User: A helical phenylalanine sits amid valines and arginines at this site on Mobilization protein from Eubacteriales. How does the minibinder meet it?

Target: MNTQTHRTCIRMSQEEYDLLKEKSRAAGLSANAWLMRELERNRPILYREKETRAAIAFADEAGRDINAVARAFNSGCGTAQQLGFSVRRLAQVVEQFRQVRKLGYPYAV

Starting binder: MREVIVKRVGENVLRVEVRDGGRVLSLEAEGLSVSIDPDDNVVIEYTIPLEKLPLVTELLDKAIEESKDNVNVYLSPSPDFTKIIVRLVIRN

Structure prediction before any mutation:
Amino acid sequence: MNTQTHRTCIRMSQEEYDLLKEKSRAAGLSANAWLMRELERNRPILYREKETRAAIAFADEAGRDINAVARAFNSGCGTAQQLGFSVRRLAQVVEQFRQVRKLGYPYAV
Amino acid sequence: MREVIVKRVGENVLRVEVRDGGRVLSLEAEGLSVSIDPDDNVVIEYTIPLEKLPLVTELLDKAIEESKDNVNVYLSPSPDFTKIIVRLVIRN
Repeated sequence: MNTQTHRTCIRMSQEEYDLLKEKSRAAGLSANAWLMRELERNRPILYREKETRAAIAFADEAGRDINAVARAFNSGCGTAQQLGFSVRRLAQVVEQFRQVRKLGYPYAV
Repeated sequence: MREVIVKRVGENVLRVEVRDGGRVLSLEAEGLSVSIDPDDNVVIEYTIPLEKLPLVTELLDKAIEESKDNVNVYLSPSPDFTKIIVRLVIRN
């Protein structure tokens, strides 16, 4: 893998500059090295699009089920079974969200 | 006339009451926010850690029962998928 070097300029306030100097000096790093370290510490997680869409769809469907249960109870037709179904649907949402996180991976540099 | 009452009832815990034409919604949660959308609906939003879902479903069902027909619930993931974002839209 080839390493490529880029140069950029960053404008900052005097207060931001003073903070950068303080933190980089405390860490024993140049300002550039400190900034690059902080960028790596805050690297976002990439989630797979298909699994993300499925998780969002499951959450949306669970919301619709809760709305339907509310309508049934407001009409005097609500049942404990409907509440139980809504709870199970929310458990499926939890499983879907956990699956998205499990299959996620660090953003590549 | 629609009334929205928000009170702090604990550290980072708000209670909201929305009253409209005899309809009353009362909800209390951590990290709760309340706003009015462009269609003049009351929007209540908060997040629930995934491990606390059973307790929150009880609260949601109770709140929906008290709100009658004018409340829609929308669920979506937080950006890191550790929480569920609950959005309640109370129609005017």

Advisor: That is target F97, touched by binder L50, P77, F81 and I84. The binder's first helix lies along target V87, L90 and V94, while its backbone hydrogen-bonds to target N67, N74 and R101. All structures and binding outcomes here are computed predictions, not measurements. Substitutions refer to the binder, and each variant is compared with the best design so far, the parent sequence.

User: Is D69G+D80W+T82D a gain-of-affinity combination?

Advisor: Yes, predicted affinity improves, and this becomes the parent sequence. In the binder's loops, W80 keeps the backbone hydrogen bond to target R101, and D82 stays against that arginine, possibly adding charge attraction. G69 only grazes the target. Binder L53, I64 and E65 gain target A91, F73 and L83 respectively, while I64 loses target I66 and L75 loses target A59. No single substitution can be credited.

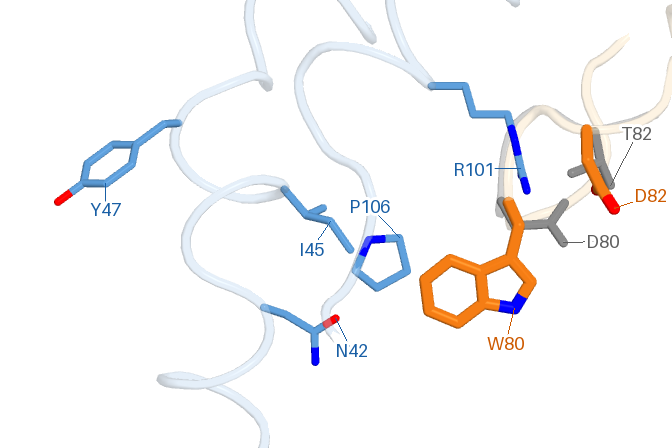
D80W and T82D near target Y47 and R101, with old side chains gray, new ones orange and target residues blue. Dashes in these pictures mark polar contacts in a single prediction; some don't hold up in repeat predictions, and the text doesn't count them.

User: Tell me what K68F+V73L+D82P does to affinity for the target.

Advisor: It lowers predicted affinity sharply, leaving no reliable pose. In the parent sequence, the backbones of K68 and V73 bond to target N74 and N67, V73 touches target I66, and D82 meets target R101. Larger side chains or a rigid proline might disturb that fit.

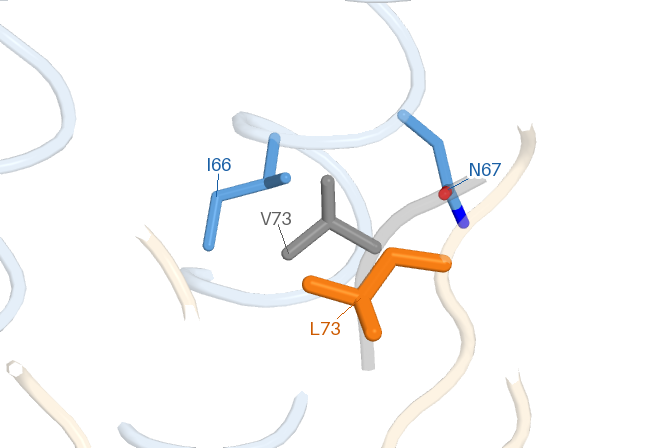
V73L beside target I66 and N67.

User: Does E51I+L75Q+F81L leave binding affinity intact?

Advisor: No, modelled affinity drops steeply, and the binder's placement becomes uncertain. E51 only skims target R98, but strand residue L75 rests on target L90, and loop residue F81 nestles among target T52, F97, V100 and R101. A polar glutamine and the loss of a ring plausibly weaken both patches.

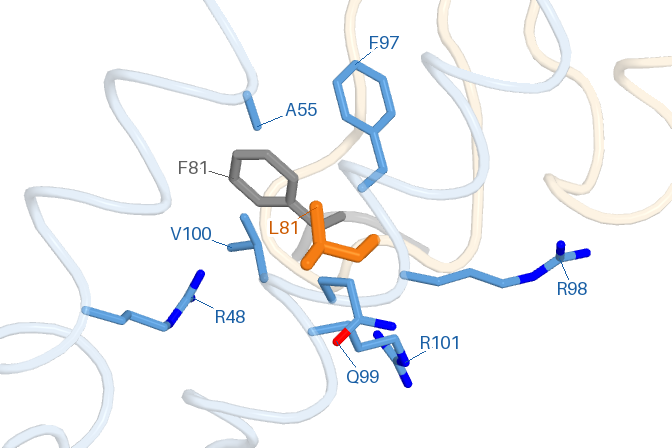
F81L overlaid on the parent pose, near target F97, V100 and R101.

User: Would F81N+D82K tighten or loosen the grip on the target?

Advisor: Loosen it greatly, in the prediction, with no dependable complex. Asparagine probably cannot replace the ring against target F97 and V100, and lysine brings a positive charge beside target R101.

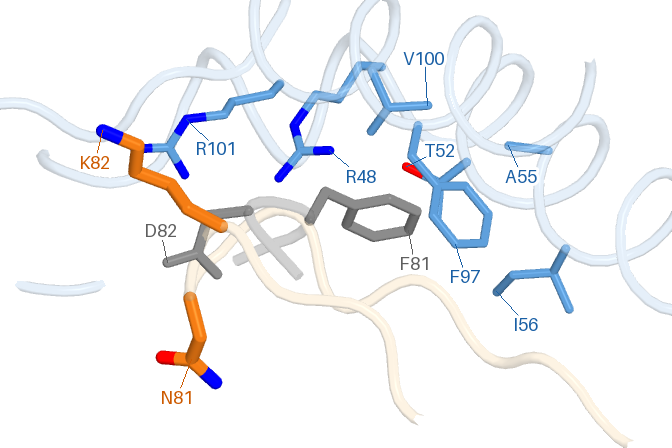
F81N and D82K overlaid on the parent pose, near target T52, F97 and R101.

User: Does the L50V+P77D+I84V variant lose affinity for the target?

Advisor: Yes, much of its predicted affinity is lost, and no clear binding mode emerges. All three original residues touch target F97. The valines shorten that hydrophobic cover, and aspartate would put a charge where proline also meets target I56.

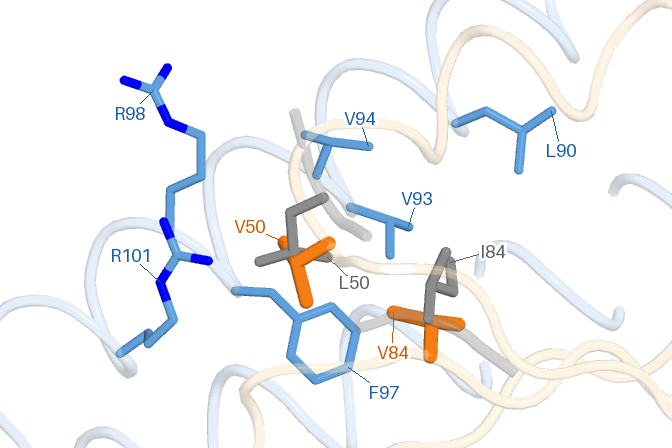
L50V and I84V near target V94, F97 and R98.

User: Is T57Y+V73Q a gain-of-affinity pair?

Advisor: No, it greatly reduces computed affinity. On the helix, Y57 still touches target V87. On the strand, Q73 keeps the backbone bond to target N67 but loses target I66, perhaps a poor partner for an amide. Binder K68 also loses its bond to the backbone of target N74.

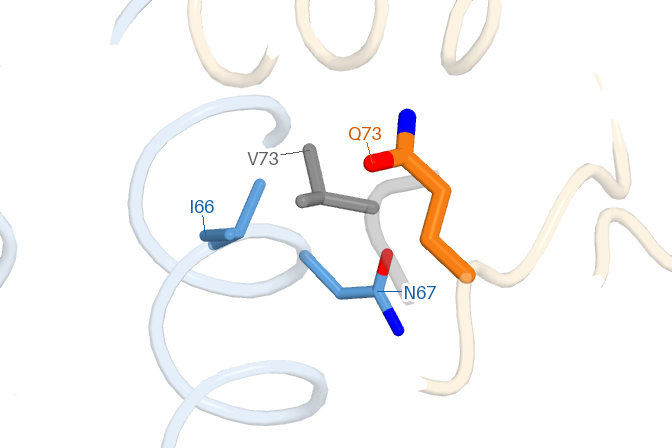
V73Q beside target I66 and N67.

User: Tell me what E51G+L75Y does to affinity.

Advisor: It lowers expected affinity substantially. G51 grazes target R98 as glutamate does, while Y75 keeps target L90 and adds target A62, G63, I66 and V93. These contacts do not explain the loss. Tyrosine may fit poorly between the helices, or glycine may slacken its loop.

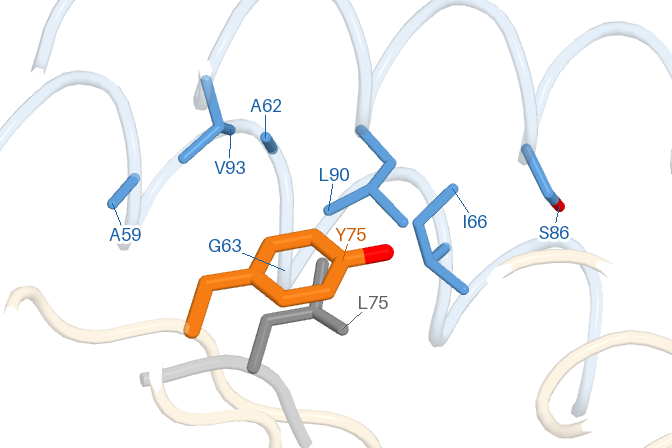
L75Y among target A62, G63, I66, L90 and V93.

User: Does E65K+L75K leave affinity intact?

Advisor: No, predicted affinity falls heavily, with no trustworthy pose. The first substitution reverses a helix charge beside target L83. The second replaces the leucine against target L90 with a charged side chain, which is probably costly to bury.

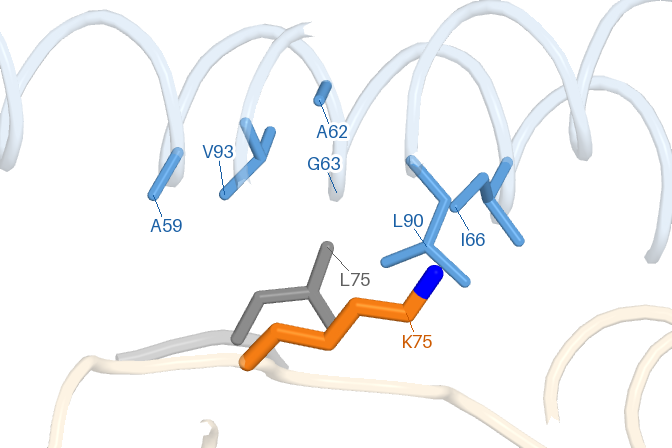
L75K overlaid on the parent pose, near target I66, L90 and V93.

User: Would R23L+V73M tighten or loosen the grip?

Advisor: Loosen it, according to the prediction. Strand position 23 gives up a faint contact with target N74, while M73 retains target I66 and the backbone bond to target N67. Binder L60 gains target I66, and E65 loses target L83. These small shifts leave the cause unclear.

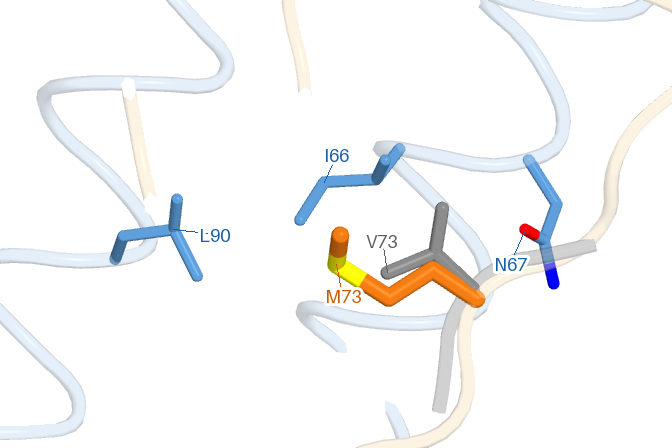
V73M near target I66, N67 and L90.

User: Does the V56L+G69Q variant lose affinity?

Advisor: Yes, the modelled loss is large. L56 touches target L90 as valine does, but Q69 has no lasting contact where glycine brushes the target. Binder T57 loses target V87, and I64 and E65 lose target L83. Extra bulk or a less flexible loop may displace the helix.

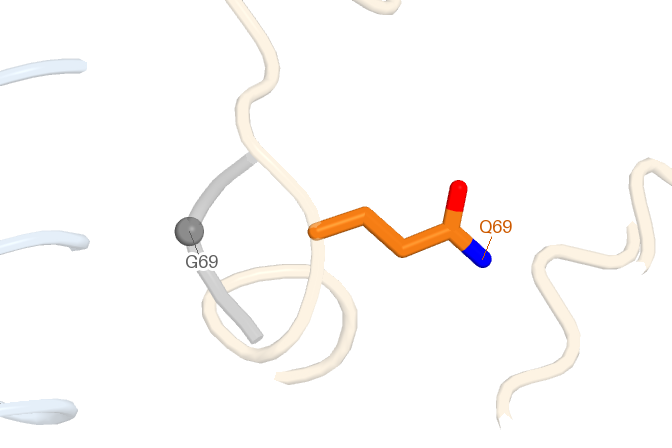
G69Q, with the parent binder overlaid on the new pose and no target residue close enough to draw.

User: Is V73E+F81R+I84M a gain-of-affinity combination?

Advisor: No, predicted affinity is far lower, and the pose is unresolved. Glutamate would put a charge against target I66, and arginine would face target R101 in place of the aromatic ring. Methionine also replaces a branched strand residue against target F97 with a more flexible one.

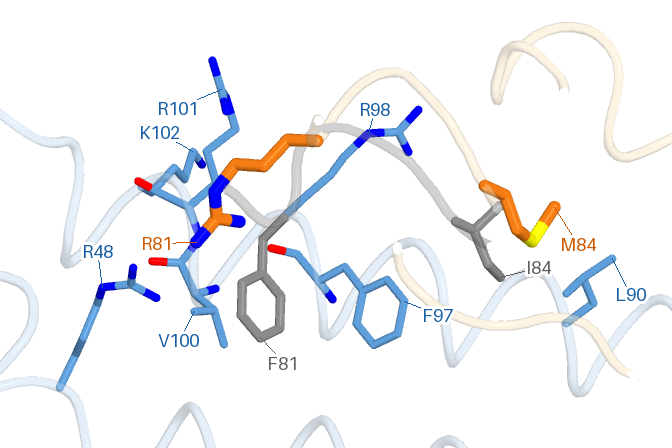
F81R and I84M overlaid on the parent pose, near target F97, V100 and R101.

User: Tell me what R23V+K68R+F81I does to affinity.

Advisor: It lowers computed affinity markedly, with no convincing placement. In the parent sequence, R23 hardly reaches target N74, and K68 bonds to it through backbone atoms that arginine shares. That casts suspicion on F81I, though it is not isolated: isoleucine may lack the reach and flat face to fit beside target F97 and R101.

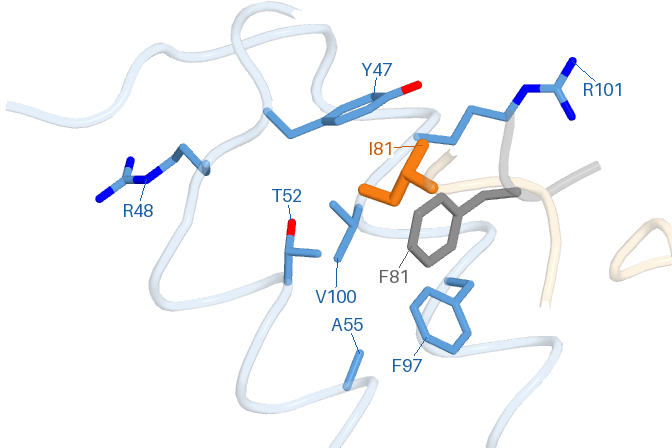
F81I near target T52, F97, V100 and R101.

User: Does E51R+L53K+L75R leave affinity intact?

Advisor: No, expected affinity plunges, and no reliable complex forms. Binder L53 and L75 both cover target L90, so charges there probably spoil a hydrophobic patch. Binder R51 could also repel target R98.

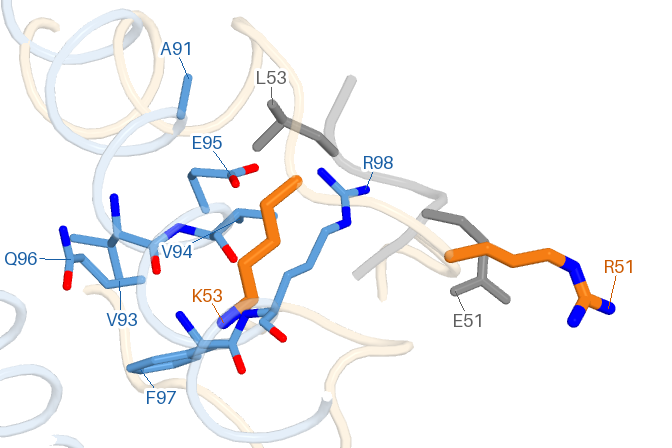
L53K and E51R overlaid on the parent pose, near target A91, V94 and R98.

User: Would P77M+F81N tighten or loosen the grip?

Advisor: Loosen it severely, by prediction, leaving the binding mode uncertain. The compact proline against target I56 and F97 becomes long and flexible, and the nearby ring becomes a small amide. Either could undo the packing around target F97.

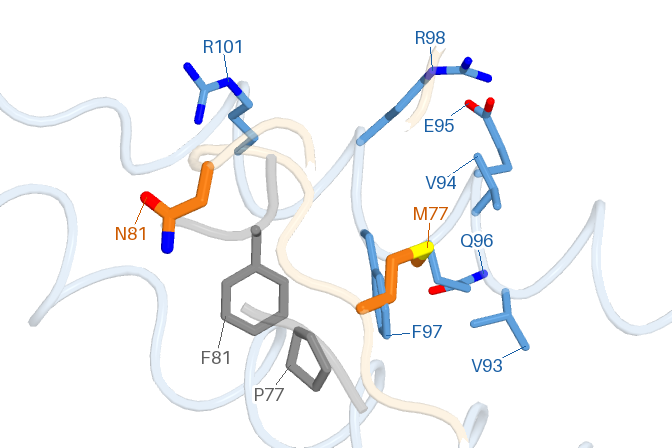
P77M and F81N overlaid on the parent pose, near target F97 and R101.

User: Does the D61S+P79Y variant lose affinity?

Advisor: No, it gains predicted affinity and becomes the parent sequence. On the helix, S61 settles against target L83, which aspartate only grazes. In the loop, Y79 reaches target P44, whereas proline has no stable contact. Binder L53 adds target V94, and L75 adds target A59 and A62. Removing a charge near leucine, adding an aromatic surface, or both may help.

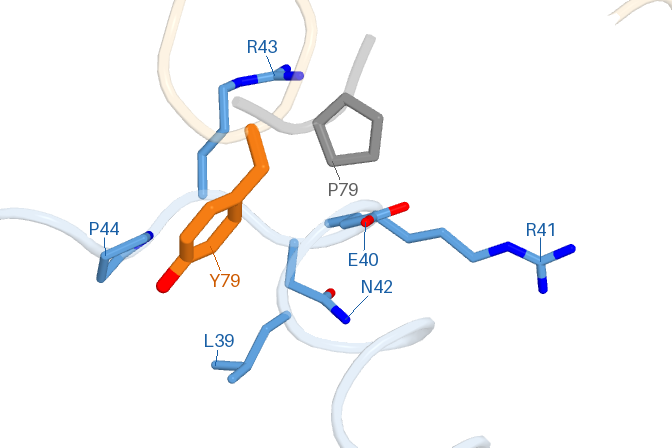
P79Y near target E40 and P44.

User: Is P38D+D40G a gain-of-affinity pair?

Advisor: Yes, modelled affinity improves, making this the parent sequence. Neither loop position 38 nor strand position 40 holds a target contact before or after. Binder L60 gains target I66, while S61 loses target L83 and L75 loses target A59. The contacts do not explain the gain, which may be indirect.

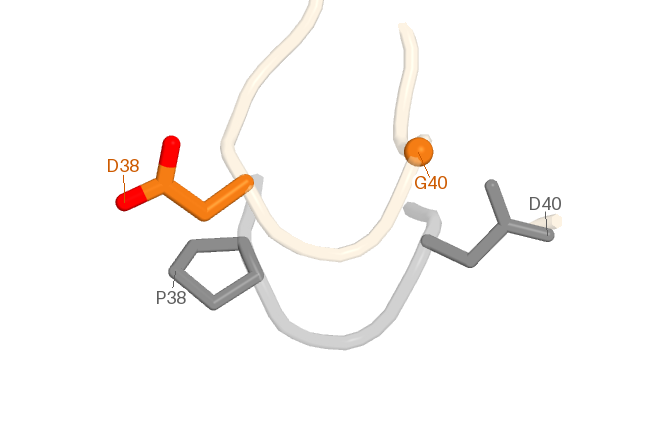
P38D and D40G, with no target residue close enough to draw.

User: Which design ranks highest, and what does this target want?

Advisor: The design carrying P38D+D40G+D61S+D69G+P79Y+D80W+T82D is predicted to bind far better than the start, with a confidently modelled interface.

Its sequence: MREVIVKRVGENVLRVEVRDGGRVLSLEAEGLSVSIDDDGNVVIEYTIPLEKLPLVTELLSKAIEESKGNVNVYLSPSYWFDKIIVRLVIRN

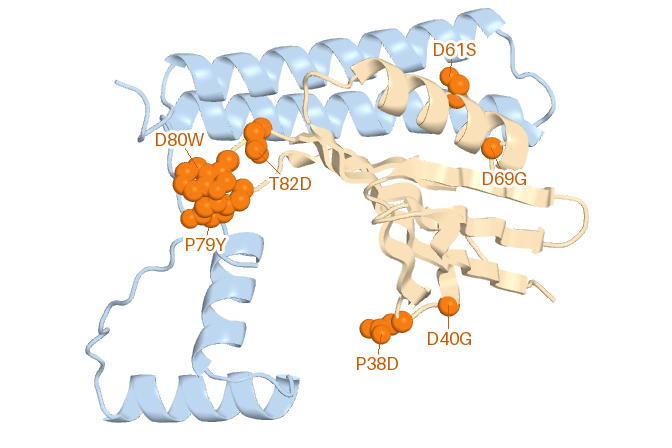
The whole final complex, target pale blue and binder pale orange, with side chains that differ from the start as orange spheres.

The predictions favor hydrophobic cover around target F97, supplied by binder L50, P77, F81 and I84. Every variant replacing F81 fares far worse, even with leucine or isoleucine. Nearby, they favor aromatic Y79 against target E40 and P44, W80 against target Y105, and acidic D82 beside target R101.

Around target L90, they favor aliphatic side chains at binder L53, V56, L60 and L75, with compact V73 against target I66 and backbone hydrogen bonds from binder V73 and K68 to target N67 and N74. They disfavor polar or charged replacements in these hydrophobic patches, and extra bulk at binder positions 73 and 75. Because every variant combines substitutions, each preference remains an inference.